Mutating a minibinder against a DUF3990 protein

The target is the DUF3990 domain-containing protein from Lactobacillus kefiranofaciens.

Target sequence: MNKVRLYHGSNVPVYVPEIRVTYPHDFGNAFYVTSDFRQAKKWALHKAKYSGKAYVSCYTMDKEVLRYIRTLYFNQPSKKWLDLVVKCRQNKYQPNGDLIIGPVMDGRKSWISLRLYSQHKLTYEETLDRLNTHVLSDQWAFTGIRALSFLNFCEVIEV

Starting binder: MSEEMKAILAEVKEIVEKQPPVDPEEPDADQATIDRLAELARRLNEAKKAAGDESSFYYPLFDGDAGKWVVHEEPLN

Here is the predicted structure of the unmutated complex.
């Protein structure tokens, strides 16, 4: 069986994933996971600083699901990726597809740089220079309920 | 690789090359192209299965950096 393992880091276990309308992240309102356990652990530890304990919830998804859903893919930071992230974070666009996969925005400096870019105070090139240039983990944003239904819960790990 | 698969891959390449880029906010603006690439991917998978090749499968994917639909090959373990 050919499955991908996906991880969600939080201060609570997530047995049943949901698309919550709180404030949109890089790809809008979605359920966010990563294939990189270390990235999920980082998310969990960050949230645990403010409340609760650090949990990584693990899921699997059949790779064959990719045949039946619409996936938007970004291999690397790019102008198109940056412009989409800015619009989503500003609540000016909510993706209407099934799944978006791309590099994860990481760190407070990145958020400040995005604001300056959106205000036209930085060019695209200046903004990317300020963003974390280390190899970035992926993020998988399940923007549609149908795509989200293909995640199969497997376990929760306290980290 | 069968002659059928070679012909299908050549058609995929032509479609992808001729496809005008679209904005990632409008990924399904050309439904006819999406439908054709999905059909070609299905035919590639049928030809692979008929030859006993289960090492991978093909599916349509929107390449956000290029602004184009492509046919991606996903390896199986």
């Amino acid at each position: 069986m050919n499955k991908v393992r996906l991880y969600h880091g939080s201060n609570v276990p997530v047995y049943v994933p949901e698309i919550r309308v709180t404030y949109p992240h890089d790809f809008g309102n979605a359920f966010y996971v990563t294939s990189d356990f270390r990235q999920a652990k980082k998310w969990a530890l960050h949230k645990a600083k403010y409340s609760g304990k650090a949990y990584v919830s693990c899921y699997t998804m059949d790779k064959e699901v990719l045949r039946y859903i619409r996936t938007l893919y970004f291999n690397q930071p790019s102008k198109k990726w940056l412009d989409l992230v800015v619009k989503c974070r500003q609540n000016k666009y909510q993706p209407n597809g099934d799944l978006i996969i791309g590099p994860v925005m990481d760190g407070r400096k990145s958020w400040i740089s995005l604001r300056l870019y959106s205000q036209h105070k930085l060019t695209y090139e200046e903004t990317l220079d300020r963003l974390n240039t280390h190899v970035l983990s992926d993020q998988w944003a399940f923007t549609g309920i149908r795509a989200l239904s293909f995640l199969n819960f497997c376990e929760v790990i306290e980290v | 690789m069968s002659e059928e698969m070679k012909a299908i891959l050549a058609e995929v390449k032509e479609i992808v090359e001729k496809q005008p880029p679209v904005d990632p906010e409008e990924p399904d603006a050309d439904q006819a192209t999406i439908d054709r690439l999905a059909e070609l991917a299905r035919r590639l998978n049928e030809a692979k299965k008929a030859a006993g090749d289960e090492s991978s499968f093909y599916y349509p994917l929107f390449d956000g950096d290029a602004g184009k639909w492509v046919v991606h090959e996903e390896p199986l373990n």

Every structure and binding outcome here is a computed prediction, with no laboratory measurement behind it.

1. What does F57→Y + N77→Q do to the starting binder? The pair is predicted to diminish binding and is dropped. F57, on the binder's first strand, rests against target K63, E64 and R67, while the terminal N77 has no steady partner. Tyrosine adds a hydroxyl and glutamine lengthens the amide side chain, but the variant cannot be placed reliably, so its contacts are unknown.

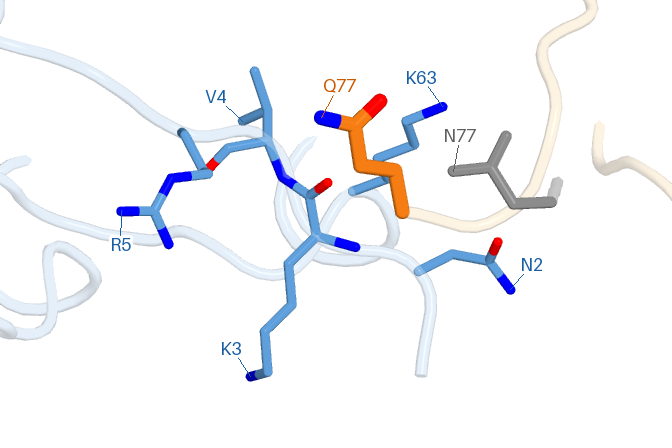
N77→Q laid onto the earlier pose, with the old side chain gray, the new one orange, and target N2, K3, V4, R5 and K63 blue. In every panel, a dashed line is a polar contact in that particular model; some don't hold up in repeat predictions, and the text doesn't count them.

2. How does E25→R + F62→E fare? It brings a predicted loss, so the start stays. Binder loop residue E25 forms a salt bridge with target K87, and strand residue F62 lies against target L72 while its backbone hydrogen-bonds to T71 and Y73. The new pose is uncertain, but arginine could repel the lysine, and glutamate seems a poor partner for leucine.

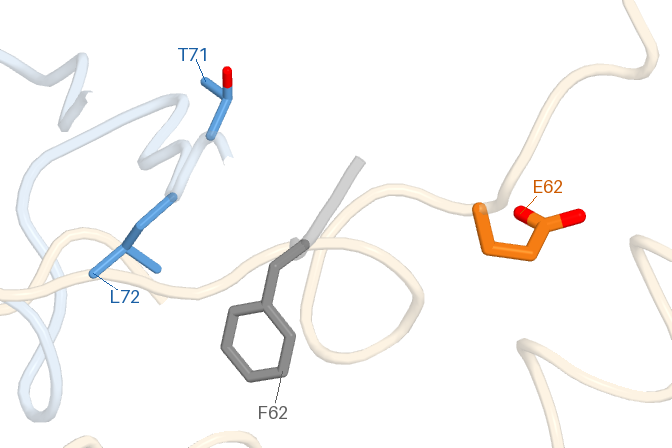
F62→E overlaid on the earlier pose beside target T71 and L72.

3. What about R43→Q + F57→Y? Predicted binding diminishes, no dependable pose emerges, and neither mutation is kept. R43, in the binder's second helix, has no steady target contact. Both variants carrying Y57 lose ground, which suggests the hydroxyl is unwelcome near target K63, E64 and R67, though neither tests it alone.

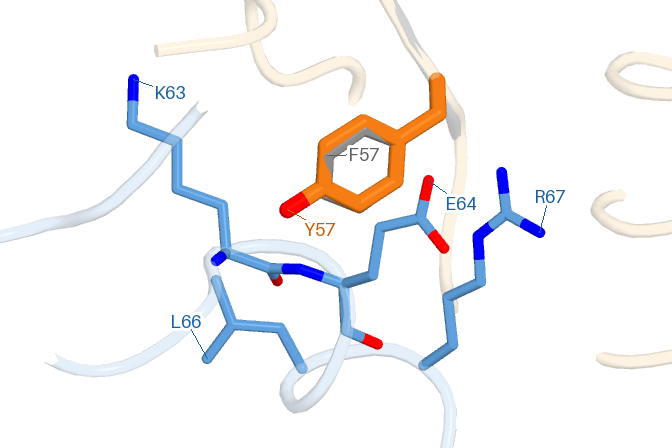
F57→Y on the earlier pose, with target K63, E64, L66 and R67.

4. What comes of the loop mutations P24→T + D65→E? The result is a predicted loss, and the start is retained. Binder P24 touches target L72, F74 and K80, while binder D65 hydrogen-bonds to target S78 and the N75 backbone. Threonine may loosen its loop and the longer glutamate may overshoot those partners, but the modelled complex is too uncertain to say.

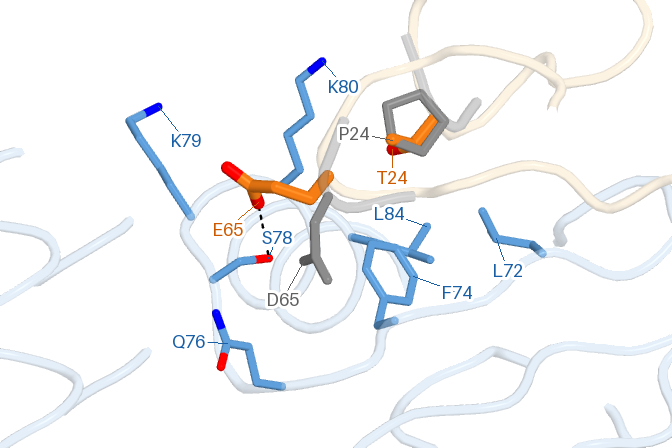
D65→E and P24→T among target L72, F74, S78, K80 and L84.

5. Does D28→E + E74→W change the outlook? It is predicted to diminish binding and is set aside. Both original residues form salt bridges, D28 from a loop to target R70 and E74 from the second strand to target K63. Glutamate keeps the first charge on a longer arm, while tryptophan trades the second for bulk. Without a trustworthy pose, either could be responsible.

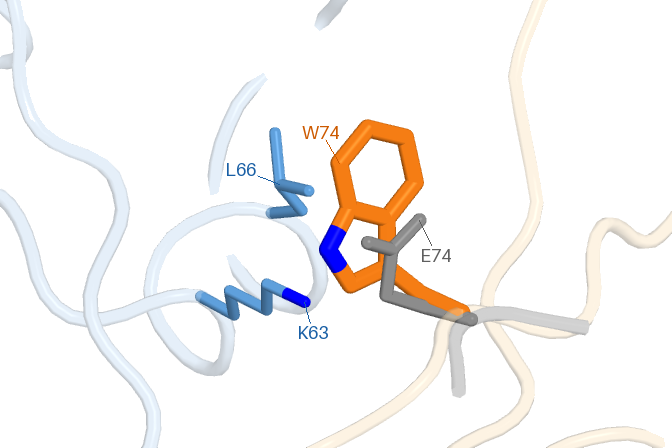
E74→W placed on the earlier pose near target K63 and L66.

6. What happens with P60→L + F62→Y on the first strand? A large predicted gain makes this the best design so far. Y62 keeps the backbone bonds to target T71 and Y73 and now touches F74 as well as L72. L60, like the proline, has no steady contact, though it may allow a more regular strand. Binder W69 also gains target L72, while binder P24, E25 and D65 shed some packing. Better aromatic coverage of this hydrophobic patch is plausible, but the credit cannot be divided.

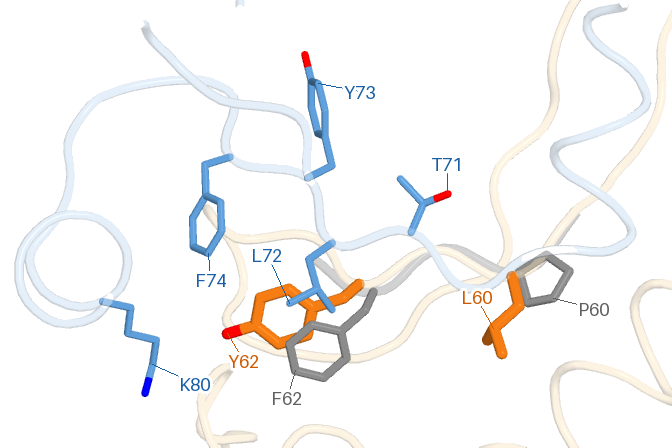
F62→Y and P60→L with target T71, L72, Y73, F74 and K80.

7. Where does E25→Y + Y59→I lead? It leads to a large predicted loss and is discarded. Binder E25 pairs with target K87, and Y59, on the first strand, leans on target L66 and R67. No reliable pose results, but removing both the charge and the broad ring could weaken separate parts of the interface.

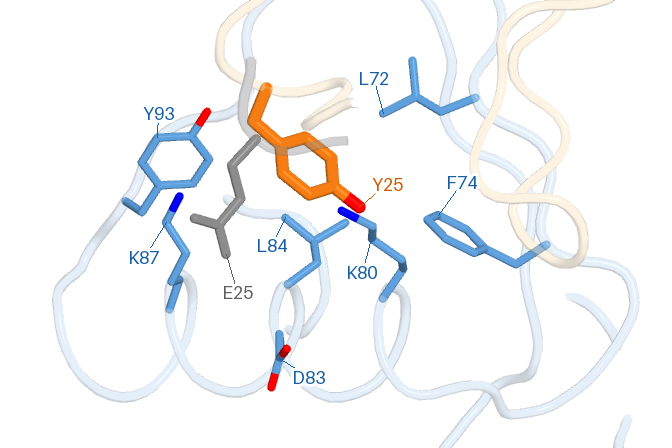
E25→Y near target D83, L84, K87 and Y93.

8. How about P21→D + E74→R? The pair is predicted to boost binding greatly, and both carry forward. Loop position 21, previously without a steady partner, now forms a salt bridge with target K80. R74 gives up the bridge to target K63 and puts a like charge beside it, yet lies against both K63 and L66. The new bridge and wider packing may outweigh that repulsion.

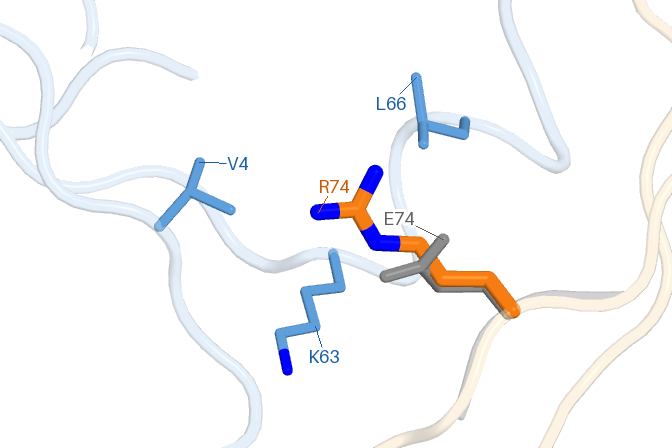
E74→R beside target V4, K63 and L66.

9. What follows from F57→R + N77→E? Predicted binding diminishes sharply, and the variant is dropped. Binder N77 only grazes target M1 and K63, whereas F57 sits against target K63, E64 and R67. The pose is unresolved, but exchanging that ring for a positive charge near lysine and arginine is the likelier problem.

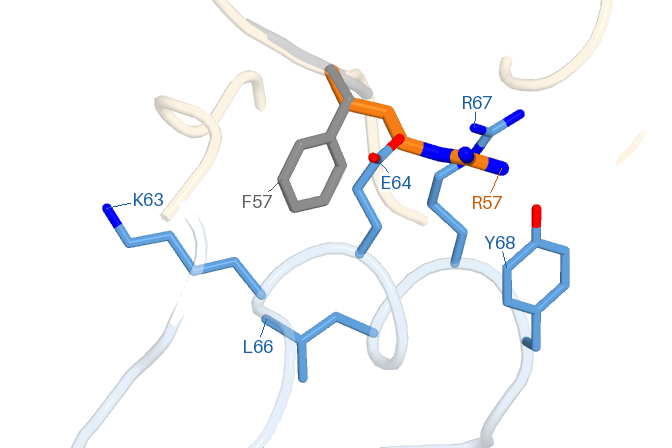
F57→R superimposed on the earlier pose, with target K63, E64, L66, R67 and Y68.

10. What is the effect of G64→A + R74→G? There is a large predicted loss, so neither stays. Binder G64 hydrogen-bonds backbone to backbone with target Y73, from a loop that may need glycine's unusual flexibility. Glycine at 74 removes the side chain that meets target K63 and L66. With no credible placement, both explanations remain open.

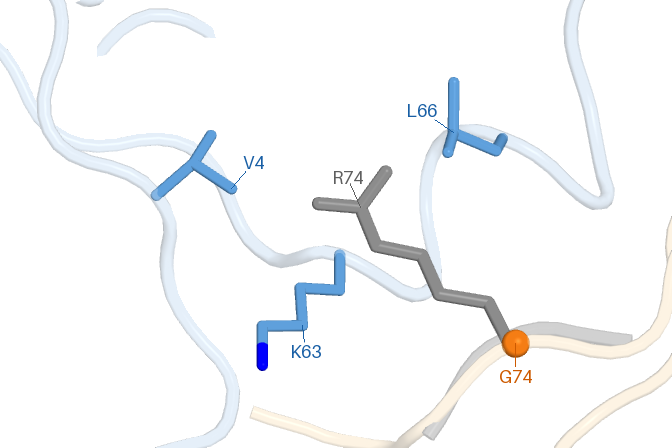
R74→G on the earlier pose, near target V4, K63 and L66.

11. How does the binder respond to Y59→A + Y62→T? The predicted loss is large, and both tyrosines are retained. Binder Y59 covers target L66 and R67, and Y62 covers target L72 and F74. The smaller replacements probably cannot span those surfaces, although the variant has no settled pose to inspect.

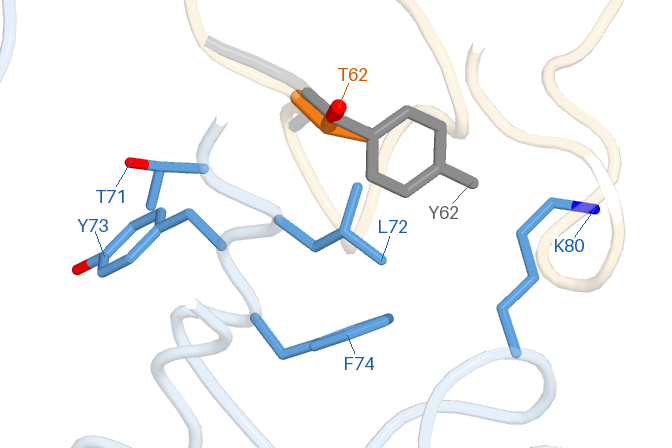
Y62→T laid over the earlier pose, with target T71, L72, Y73 and F74.

12. What does D23→P + H72→K bring? It is predicted to boost binding and becomes the best design so far. Neither original residue has a steady contact. K72, on the binder's second strand, still has none, and P23 only brushes target K80. However, binder P24 now reaches target L84, so proline may be shaping the loop to its neighbor's benefit.

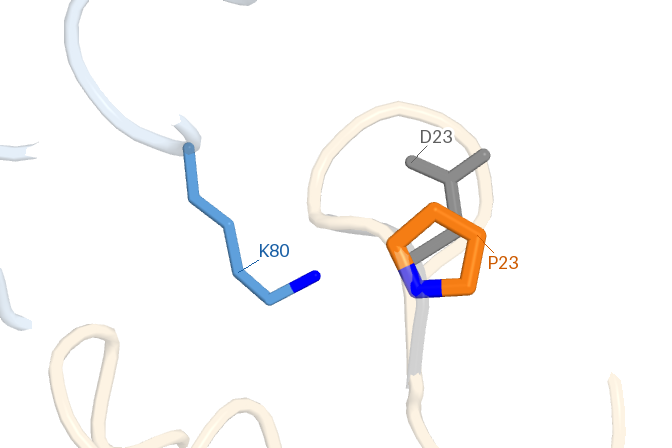
D23→P next to target K80.

13. How does D63→F + L76→K compare? It gives a predicted loss and is not kept. On the first strand, F63 turns a glancing contact with target Y73 into packing against Y73 and N75. In the tail, K76 adds a salt bridge to target E64 and still hydrogen-bonds to N2, but no longer packs against it. Binder D65 gains target N75, while binder L60 loses target R70. These mostly favorable-looking changes do not readily explain the outcome.

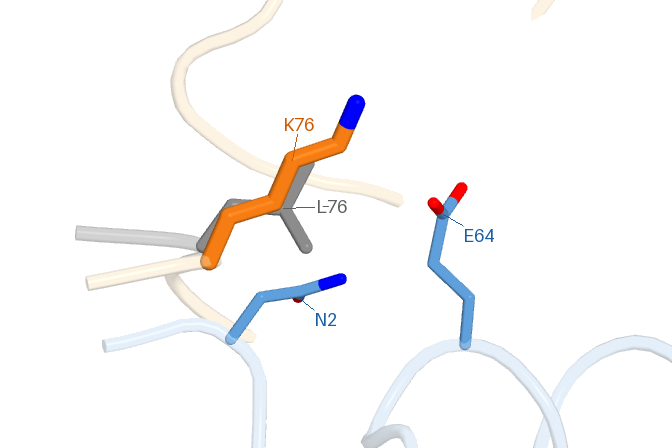
L76→K with target N2 and E64.

14. What if the mutations are Y59→V + W69→L? They are predicted to diminish binding severely and are rejected. Binder Y59 meets target L66 and R67, and W69, on the second strand, meets target R70 and L72. The new contacts are unknown. Isoleucine, alanine and valine at 59 all accompany large predicted losses, hinting that the ring matters, though each comes with another mutation.

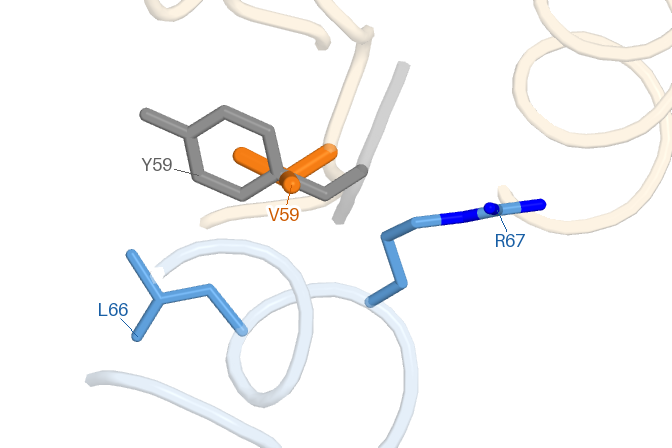
Y59→V beside target L66 and R67.

15. Does Y58→F + L61→Q make a difference? Predicted binding is essentially unchanged, and the best design so far stands. On the first strand, either ring at 58 merely skims target R67, and Q61 lies against target T71 and Y73 as leucine does. Glutamine's methylene groups may supply enough of the same surface.

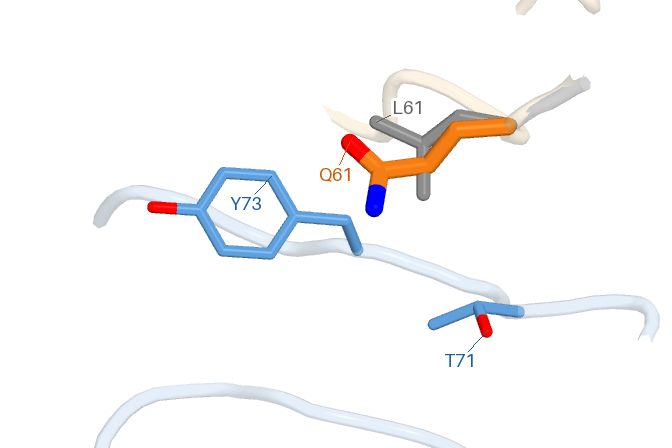
L61→Q against target T71 and Y73.

16. And Y58→Q + N77→A? A large predicted loss rules this pair out. Position 58 still skims target R67, and the binder's end brushes target M1 instead of N2 and K63. Elsewhere, binder I34, L60 and W69 all lose their packing against target R70. Since phenylalanine appears tolerated at 58, a ring there may support the fold that presents them.

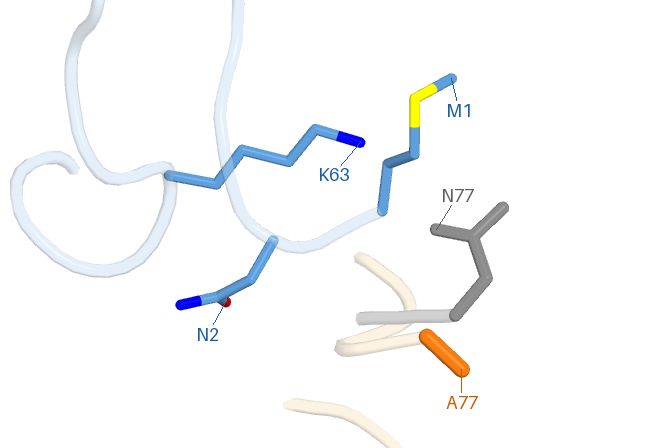
N77→A near target M1, N2 and K63.

17. What results from E25→D + D35→Q? The prediction stays about level, and neither mutation is adopted. Binder E25 at this stage touches target K87 and bonds through backbone to Y93; D25 touches both and forms a salt bridge with K87. In the second helix, Q35 loses D35's bridge to target R70. One bridge may offset the other.

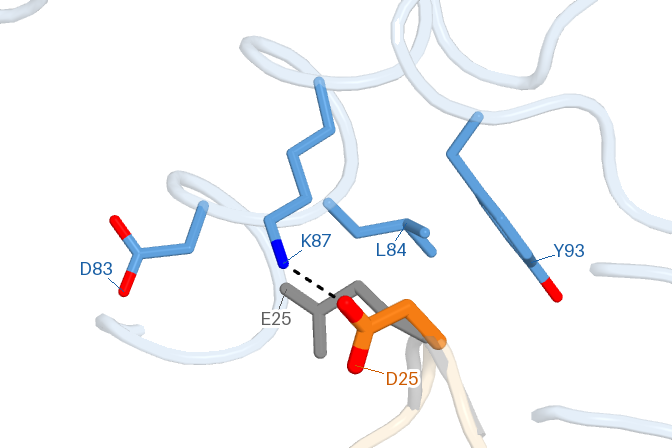
E25→D among target D83, L84, K87 and Y93.

18. How does N45→Y + Y62→L turn out? It is predicted to diminish binding and is left behind. Helix position 45 touches target R67 either way. L62 keeps the backbone bonds and target L72 but misses F74. Binder D65 picks up target F74, N75 and S78, yet binder P24 loses target L84, and binder I34 and L60 lose target R70. Leucine may be too small to preserve the wider fit.

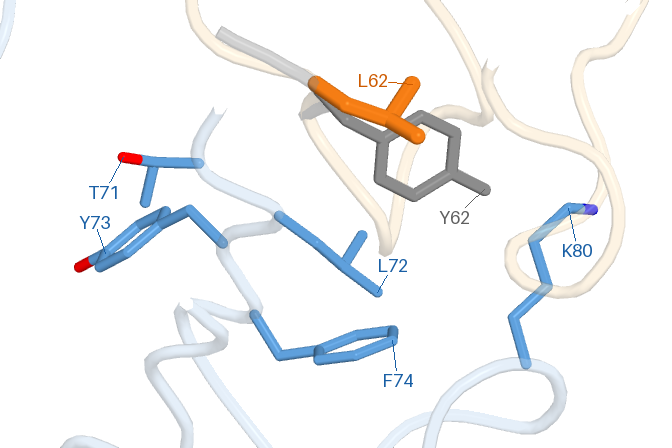
Y62→L with target T71, L72, Y73, F74 and K80.

The overall best is variant 12, which carries P21→D + D23→P + P60→L + F62→Y + H72→K + E74→R and shows a large predicted gain over the start.

Final binder: MSEEMKAILAEVKEIVEKQPDVPPEEPDADQATIDRLAELARRLNEAKKAAGDESSFYYLLYDGDAGKWVVKERPLN

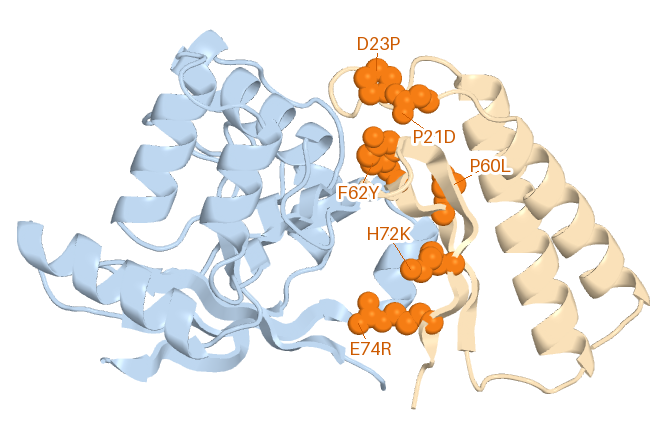
The final complex, with the target pale blue, the binder pale orange, and side chains that differ from the start as orange spheres.

The predictions favor a binder that pairs with the target's strand at T71 and Y73, through the backbones of binder residues 62 and 64, and surrounds that pairing with aromatic side chains. Binder Y62 covers target L72 and F74, W69 covers target R70 and L72, and F57 and Y59 lie along the target helix from K63 to R67. A ring at binder 58 seems to help indirectly, while 61 accepts leucine or glutamine.

Around this core, they favor an acid at binder 21 facing target K80, prolines at binder 23 and 24, a long side chain at binder 74, and hydrophobic packing on target R70. They argue against shrinking or charging the aromatic positions, adding a hydroxyl at binder 57, or replacing binder G64 or the acid at 25. Because the mutations all come in pairs, each of these preferences remains an inference.